# Mutating a minibinder against a DUF3261 domain-containing protein

The target was a DUF3261 domain-containing protein from Sphaerotilaceae.

Target sequence: MRPLILFAALLLSACQTLPPPAALPPLQLAPAAFGAELSLAQRLTVTDVPDDPSGAVTERQLDTLLQVDAQQLQLAGLAFGQRVLTLNWDGHELKVQRHPMLPAAVDPARVLRDIALVFAPLPALQAALPASWTVDESGNERTLRQSGETRLTVRYLDGRARVEIDNRAEHYQLRIESRPLEGG

Starting binder sequence: SLSKKELTKLAIQALVNNDDEDLEEFLKKNGKELFKFFSKDDDDISDEDYEYQLKAYKKNGFYFLFYLFSR

Structure prediction before any mutation:
């Protein structure tokens, strides 16, 4: 009786701790595939959708500097006056420095994917996605679908200067406010 | 001398790849010119005023560059 109870408790705990529903596919778009250089100061505002209804809705901000050219994507992130994130992506290796205070929802792979979803051309995104996934743009909105089901939307509220992502698959919302660093 | 575009790329590269000591060295060499590119009203900053601004951030070159780019 004790072995069966312990085994059942372990099974129930495993079920209760199972990872969230399937995440979006990784989207490691080569820097050159962006098709243009980017040099941006950004403010990222992440709103988590709590799994527990008693959980507080948290809104967190990260200030970033983003540089993209044909060889590299580089990002530096600041929060609370501190270096909290750096990314260097060259199309083959993703080098990351991450402060432990960052929530799991602020994941370097998610950051790289979300940058691509917002700023990369649709043909490049489609070529990098698995066969059951499509990305389309209509009006001021990009929609990422899996077998026809909407998983994520990107809304361009002021061109690329103000963007809102609704990630239904991973249960967060992200607002990106961007300003070019390069002058004219 | 470096263009605004080239200096901005170097600054972001420094932010991503350098520790605080190497960032401070970058700022000693390049920070005044970078400050002039990104300052709205202070493009004539003296060496003394620049050093004062840099010291005001208490050797936090990472934060200083973000502040500069966020202006």
């Amino acid at each position: 009786m004790r072995p069966l109870i312990l085994f059942a408790a372990l099974l129930l705990s495993a079920c209760q701790t199972l990872p969230p529903p399937a995440a979006l596919p990784p989207l490691q778009l080569a820097p050159a595939a962006f098709g243009a250089e980017l040099s941006l100061a950004q403010r990222l505002t992440v709103t988590d959708v709590p799994d527990d209804p008693s959980g507080a809705v948290t809104e967190r901000q990260l200030d970033t500097l983003l540089q993209v050219d044909a060889q590299q994507l580089q990002l530096a992130g600041l929060a609370f006056g501190q270096r909290v994130l750096t990314l260097n992506w060259d199309g083959h290796e993703l080098k990351v420095q991450r402060h432990p205070m960052l929530p799991a929802a602020v994941d370097p792979a998610r950051v790289l994917r979300d940058i691509a979803l917002v700023f990369a051309p649709l043909p490049a995104l489609q070529a990098a996605l698995p066969a059951s996934w499509t990305v389309d743009e209509s009006g001021n909105e990009r929609t990422l679908r899996q077998s026809g089901e909407t998983r994520l939307t990107v809304r361009y509220l002021d061109g690329r200067a103000r963007v809102e992502i609704d990630n239904r698959a991973e249960h967060y919302q992200l607002r990106i406010e961007s300003r070019p660093l390069e002058g004219g | 001398s470096l263009s605004k575009k080239e200096l901005t790329k170097l600054a972001i590269q420094a932010l991503v790849n350098n520790d605080d000591e190497d960032l401070e060295e970058f700022l000693k060499k390049n920070g005044k010119e970078l400050f002039k590119f990104f300052s709205k009203d202070d493009d004539d900053i003296s060496d003394e005023d620049y050093e004062y601004q840099l010291k005001a951030y208490k050797k936090n070159g990472f934060y200083f560059l973000f502040y500069l780019f966020s202006r």

All structures and binding effects described here were computed, not measured.

## 1. Positions 16 and 62

For V to A at binder position 16 with F to I at position 62, the model expected binding to hold. A16 traded packing on target Q74 and L75 for a backbone hydrogen bond to N88. F62 had covered target A76, G77, L78, Q82 and R83, whereas isoleucine reached only R83. New backbone bonding may have offset the lost packing. The starting design remained the current lead.

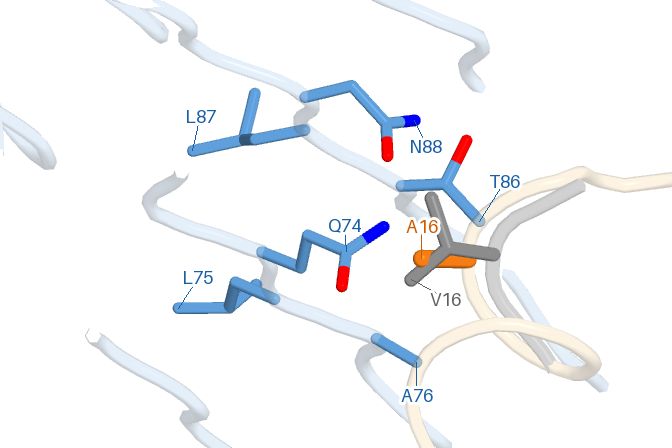
V to A at position 16 beside target Q74, L75 and N88, with the old side chain gray, the new one orange and target residues blue. Throughout, dashed lines are the polar contacts of just the one model drawn; some don't hold up in repeat predictions, and the text doesn't count them.

## 2. Positions 23 and 38

For the variant with L to Y at position 23 and F to M at position 38, predicted binding deteriorated. In helix 2, L23 had grazed target R83 and F38 had rested on target L181. Neither replacement kept a stable contact, which may explain the decline, and both were dropped.

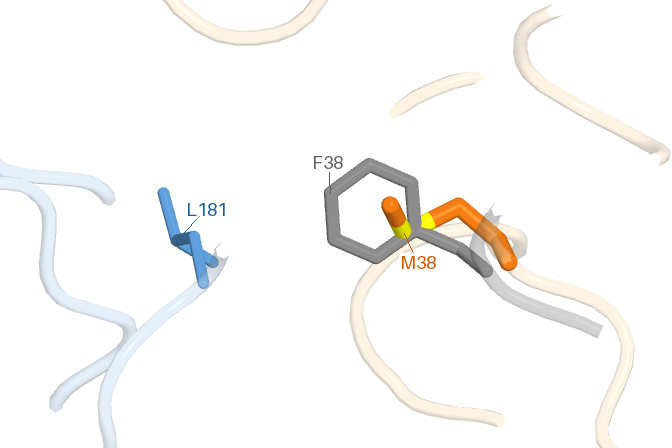
F to M at position 38, with target L181.

## 3. Positions 18 and 19

The prediction was that N to M at position 18 with D to Y at position 19 left binding about unchanged. These loop positions still met target R83 through a backbone hydrogen bond and a glancing touch, respectively, so their side chains probably mattered little. Neither mutation was kept.

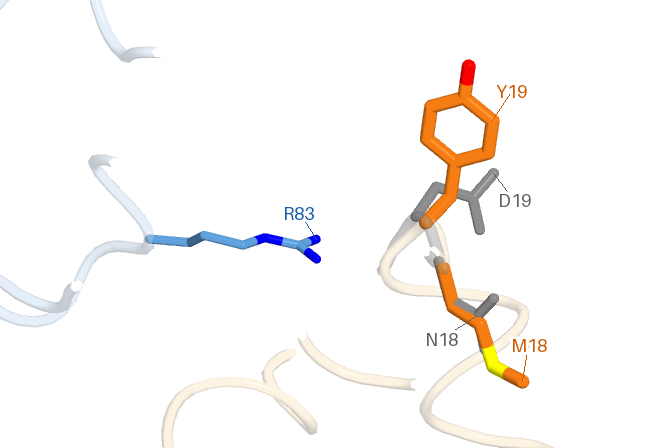
N to M at position 18 and D to Y at position 19, with target R83.

## 4. Positions 38 and 66

With F to P at position 38 and F to I at position 66 introduced, binding was predicted to weaken greatly. The variant could not be placed reliably and was discarded. F66 had spanned two target strands, at D63–L65 and A76–L78. Isoleucine lacks that broad ring, and proline may also have distorted binder helix 2.

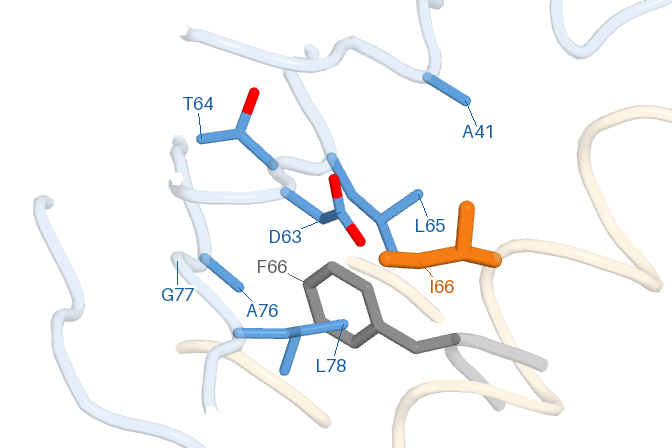
F to I at position 66, with target D63–L65 and A76–L78.

## 5. Positions 18, 45 and 69

For N to K at position 18, I to A at position 45 and F to L at position 69, the model expected binding to rise sharply. K18 preserved the backbone bond to target R83, and position 45 stayed off the interface. L69 kept hydrophobic packing on target L65 but gave up L181 and a backbone bond to R179. Binder K4, K5 and V16 gained packing on target E182, G183 and A76, respectively, while binder T8 and F38 left target L181.

The smaller leucine may have let the binder settle differently, but no mutation was tested alone. All three entered the current lead.

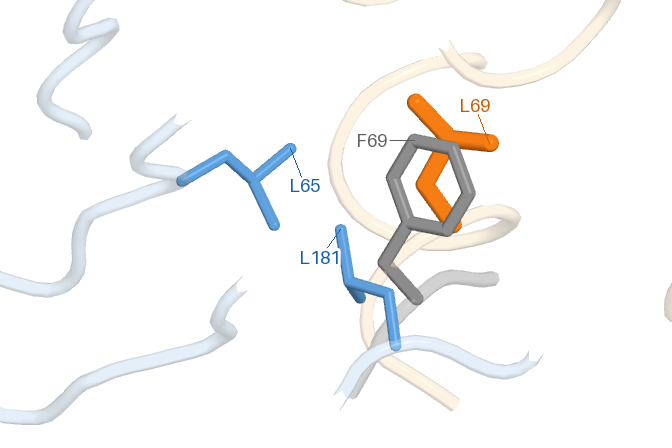
F to L at position 69, with target L65 and L181.

## 6. Positions 63 and 66

For the variant with Y to A at position 63 and F to K at position 66, modelled binding deteriorated severely. Alanine lost the tyrosine's hold on target L78 and G81, and K66 retained only target L78. Removing both rings and placing a charge on a largely nonpolar patch probably cost too much. The current lead stood.

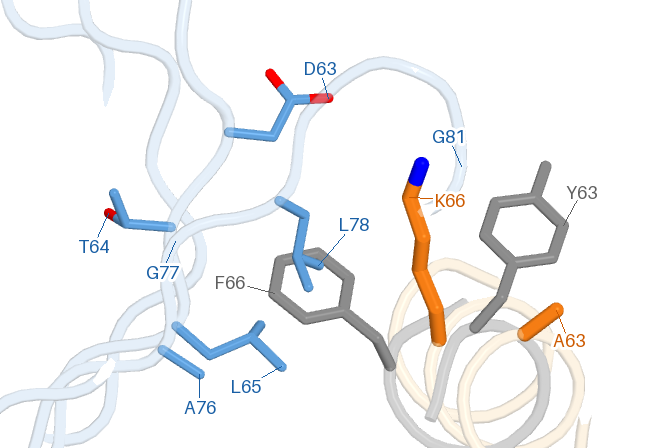
Y to A at position 63 and F to K at position 66, with target L65, L78 and G81.

## 7. Positions 16, 60 and 66

The forecast was that V to Y at position 16, N to L at position 60 and F to Y at position 66 weakened binding greatly. No credible complex emerged, so contacts could not explain this rejected variant. Tyrosine may have crowded either packing site, and leucine's side chain could not reproduce N60's hydrogen bond to the target G81 backbone.

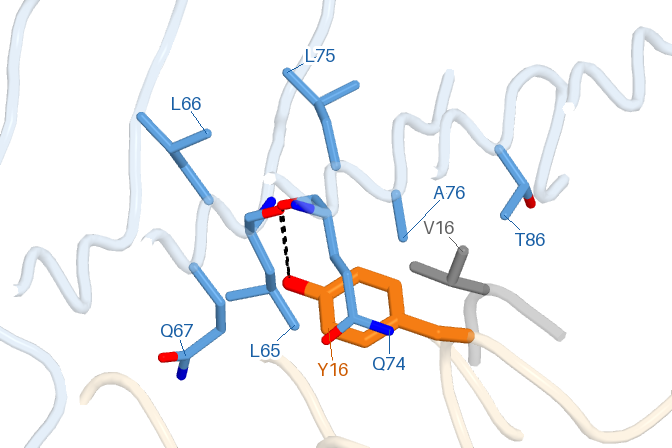
V to Y at position 16, with target Q74, L75 and A76.

## 8. Positions 20 and 70

With D to W at position 20 and S to E at position 70 introduced, computed binding became far weaker. Tryptophan abolished the salt bridge to target R83. E70 kept the backbone bond to target R179 but brought its negative charge near target D63. Either electrostatic change could have hurt, and neither mutation was retained.

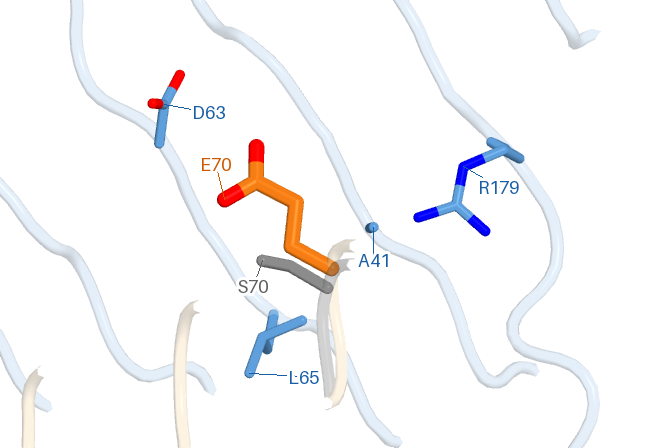
S to E at position 70, with target D63 and R179.

## 9. Positions 62 and 66

For F to Y at position 62 with F to S at position 66, the model expected binding to fall steeply. Y62 hydrogen-bonded to target R83 but left A76 and L78, and binder D20 lost its salt bridge. Small, polar S66 touched only target L78, probably leaving much of the nonpolar patch uncovered. The variant was set aside.

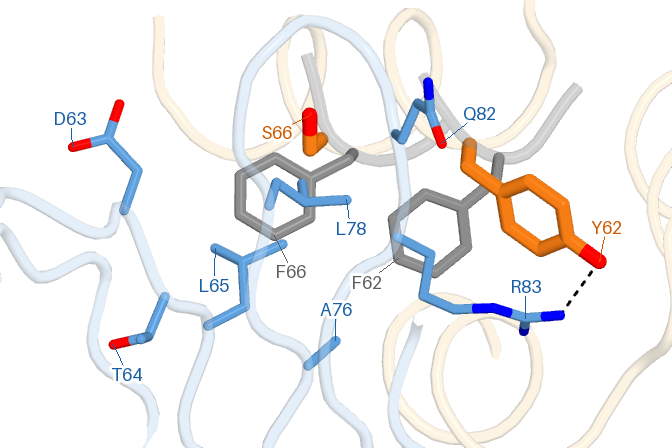
F to Y at position 62 and F to S at position 66, with target L65, L78 and R83.

## 10. Positions 5, 62 and 70

For the variant with K to F at position 5, F to L at position 62 and S to A at position 70, predicted binding deteriorated sharply. F5 lay against target E37 without lysine's salt bridge, and L62 no longer reached target A76. Since A70 preserved the backbone bond to target R179, those losses seemed the likelier causes. None was carried forward.

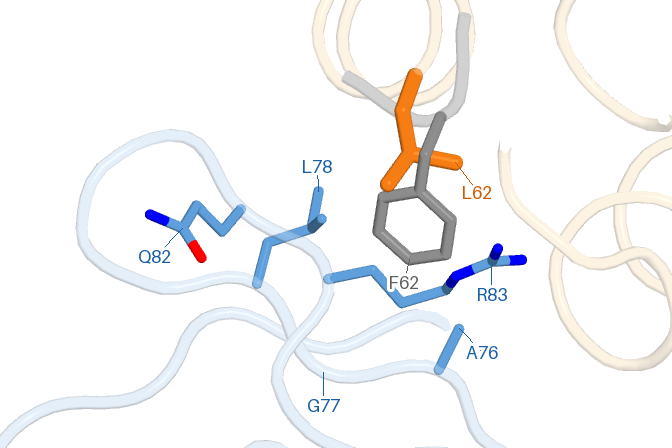
F to L at position 62, with target A76, L78 and R83.

## 11. Positions 9 and 17

The prediction was that K to R at position 9 with N to D at position 17 left binding much the same. Arginine conserved the positive charge and the salt bridge to target D69, adding a backbone bond to Q67. That may have balanced D17's loss of the hydrogen bond to target N88. The current lead did not change.

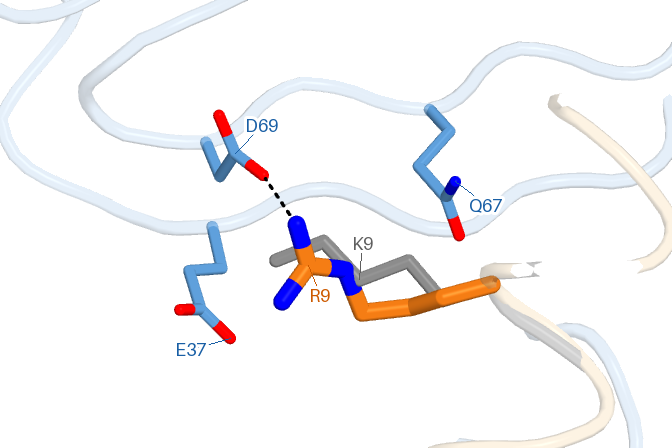
K to R at position 9, with target E37, Q67 and D69.

## 12. Positions 15 and 60

With L to R at position 15 and N to K at position 60 introduced, binding was expected to weaken drastically. The variant had no dependable bound arrangement and was dropped. L15 had lightly touched target L65, A76, R83 and T86, plausibly a poor setting for a long, positive side chain. K60 may also have forfeited the bond to target G81.

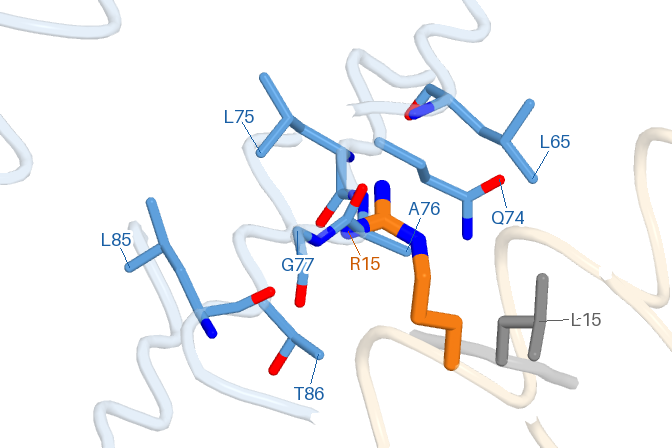
L to R at position 15, overlaid on the earlier design's pose, with target L65, A76 and T86.

## 13. Positions 23 and 62

For L to I at position 23 with F to Y at position 62, the model expected binding to rise. Position 23 still only brushed target R83. Y62 left target A76 but kept L78 and R83, added packing on G77 and Q82, and hydrogen-bonded to the G77 backbone.

Tyrosine's combination of ring and hydroxyl offered a plausible explanation, although it was not separated from I23. The result also suggested that S66 had been the liability in variant 9. Both I23 and Y62 joined the current lead.

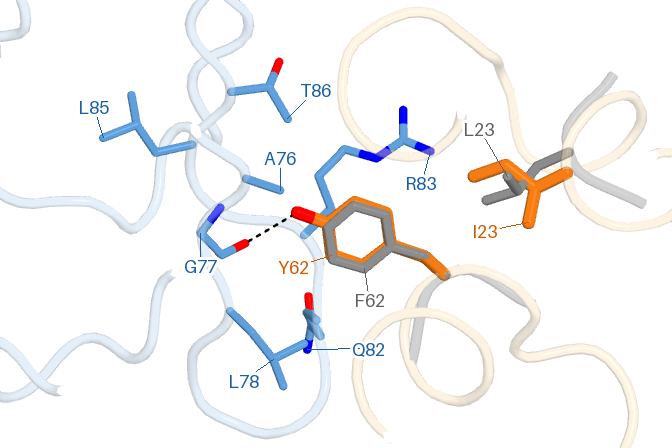
L to I at position 23 and F to Y at position 62, with target G77, L78, Q82 and R83.

## 14. Positions 38 and 71

For the variant with F to Q at position 38 and R to H at position 71, computed binding deteriorated greatly. Polar Q38 lost the hydrophobic contact with target L181, which the current lead had regained, and H71 lost the backbone bond to target R179. Binder N60 also released target G81. These losses probably added up, and the variant was rejected.

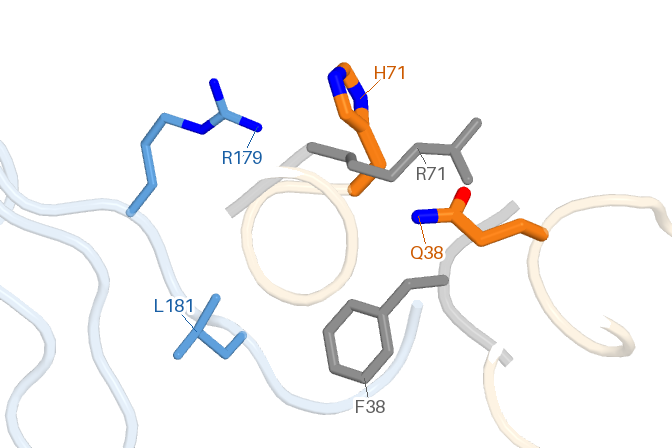
F to Q at position 38 and R to H at position 71, with target R179 and L181.

## 15. Positions 16 and 62

The forecast was that V to T at position 16 with Y to Q at position 62 weakened binding. T16 spread from target A76 onto Q74 and L75, and its backbone bond moved from Q97 to N88. Q62 hydrogen-bonded to target R83 but abandoned G77, L78 and Q82. The new polar contacts apparently could not replace the ring, so the current lead stayed.

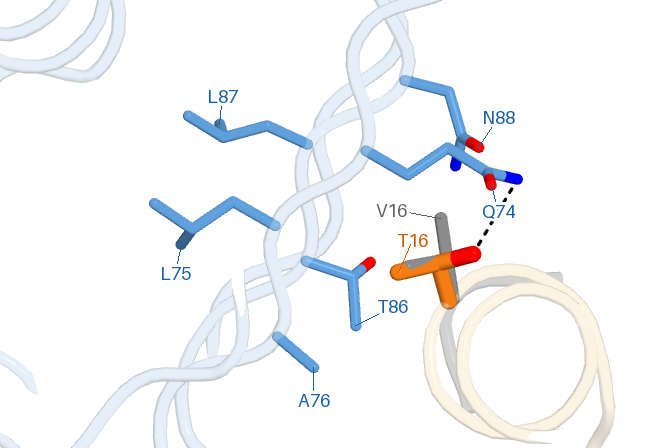
V to T at position 16, with target Q74, L75, A76 and N88.

## 16. Positions 66 and 71

With F to Y at position 66 and R to N at position 71 introduced, predicted binding became much weaker. Y66 kept target D63, L65 and L78 but lost T64, A76 and G77, suggesting that the hydroxyl fitted poorly here. N71 also lost the backbone bond to target R179, so the cause remained ambiguous. Neither was adopted.

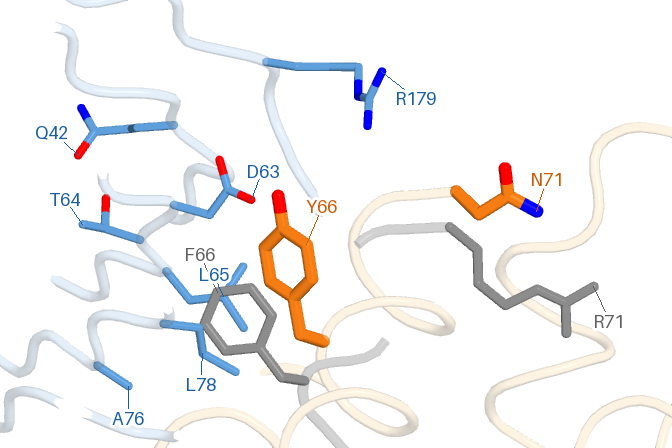
F to Y at position 66 and R to N at position 71, with target D63, L65, L78 and R179.

## What the predictions favored

Variant 13 was the best overall, with far better predicted binding than the start. It carried K18, I23, A45, Y62 and L69.

Final binder sequence: SLSKKELTKLAIQALVNKDDEDIEEFLKKNGKELFKFFSKDDDDASDEDYEYQLKAYKKNGYYFLFYLLSR

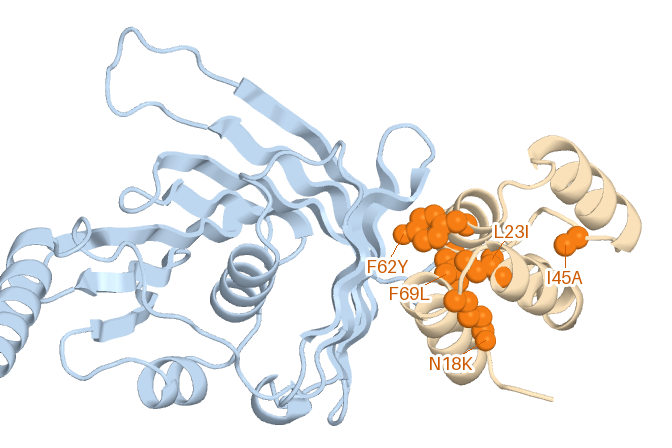
The final complex, with the target pale blue, the binder pale orange and side chains that differ from the start as orange spheres.

The predictions favored an aromatic face on binder helix 4: phenylalanine at 66 across the target strands, tyrosine at 62 bonding to target G77, and Y63 on target L78 and G81. Aliphatic binder residues I12, L15, V16 and L69 packed around target L65 and A76, and binder F38 covered target L181.

Around this core, the favored design paired opposite charges: binder K5 and K9 with the target's acidic E37 and D69 patch, and binder D20 with target R83. Binder N60 hydrogen-bonded to target G81, and binder S70 and R71 made backbone bonds to target R179.

Because mutations always came in groups, single-position preferences remained inferences. The clearest was to keep F66, since every variant replacing it was predicted to bind far worse. The predictions also argued against replacing F38 or R71, putting charge or extra bulk at positions 15 and 16, breaking the salt bridges, or placing an acidic side chain beside target D63.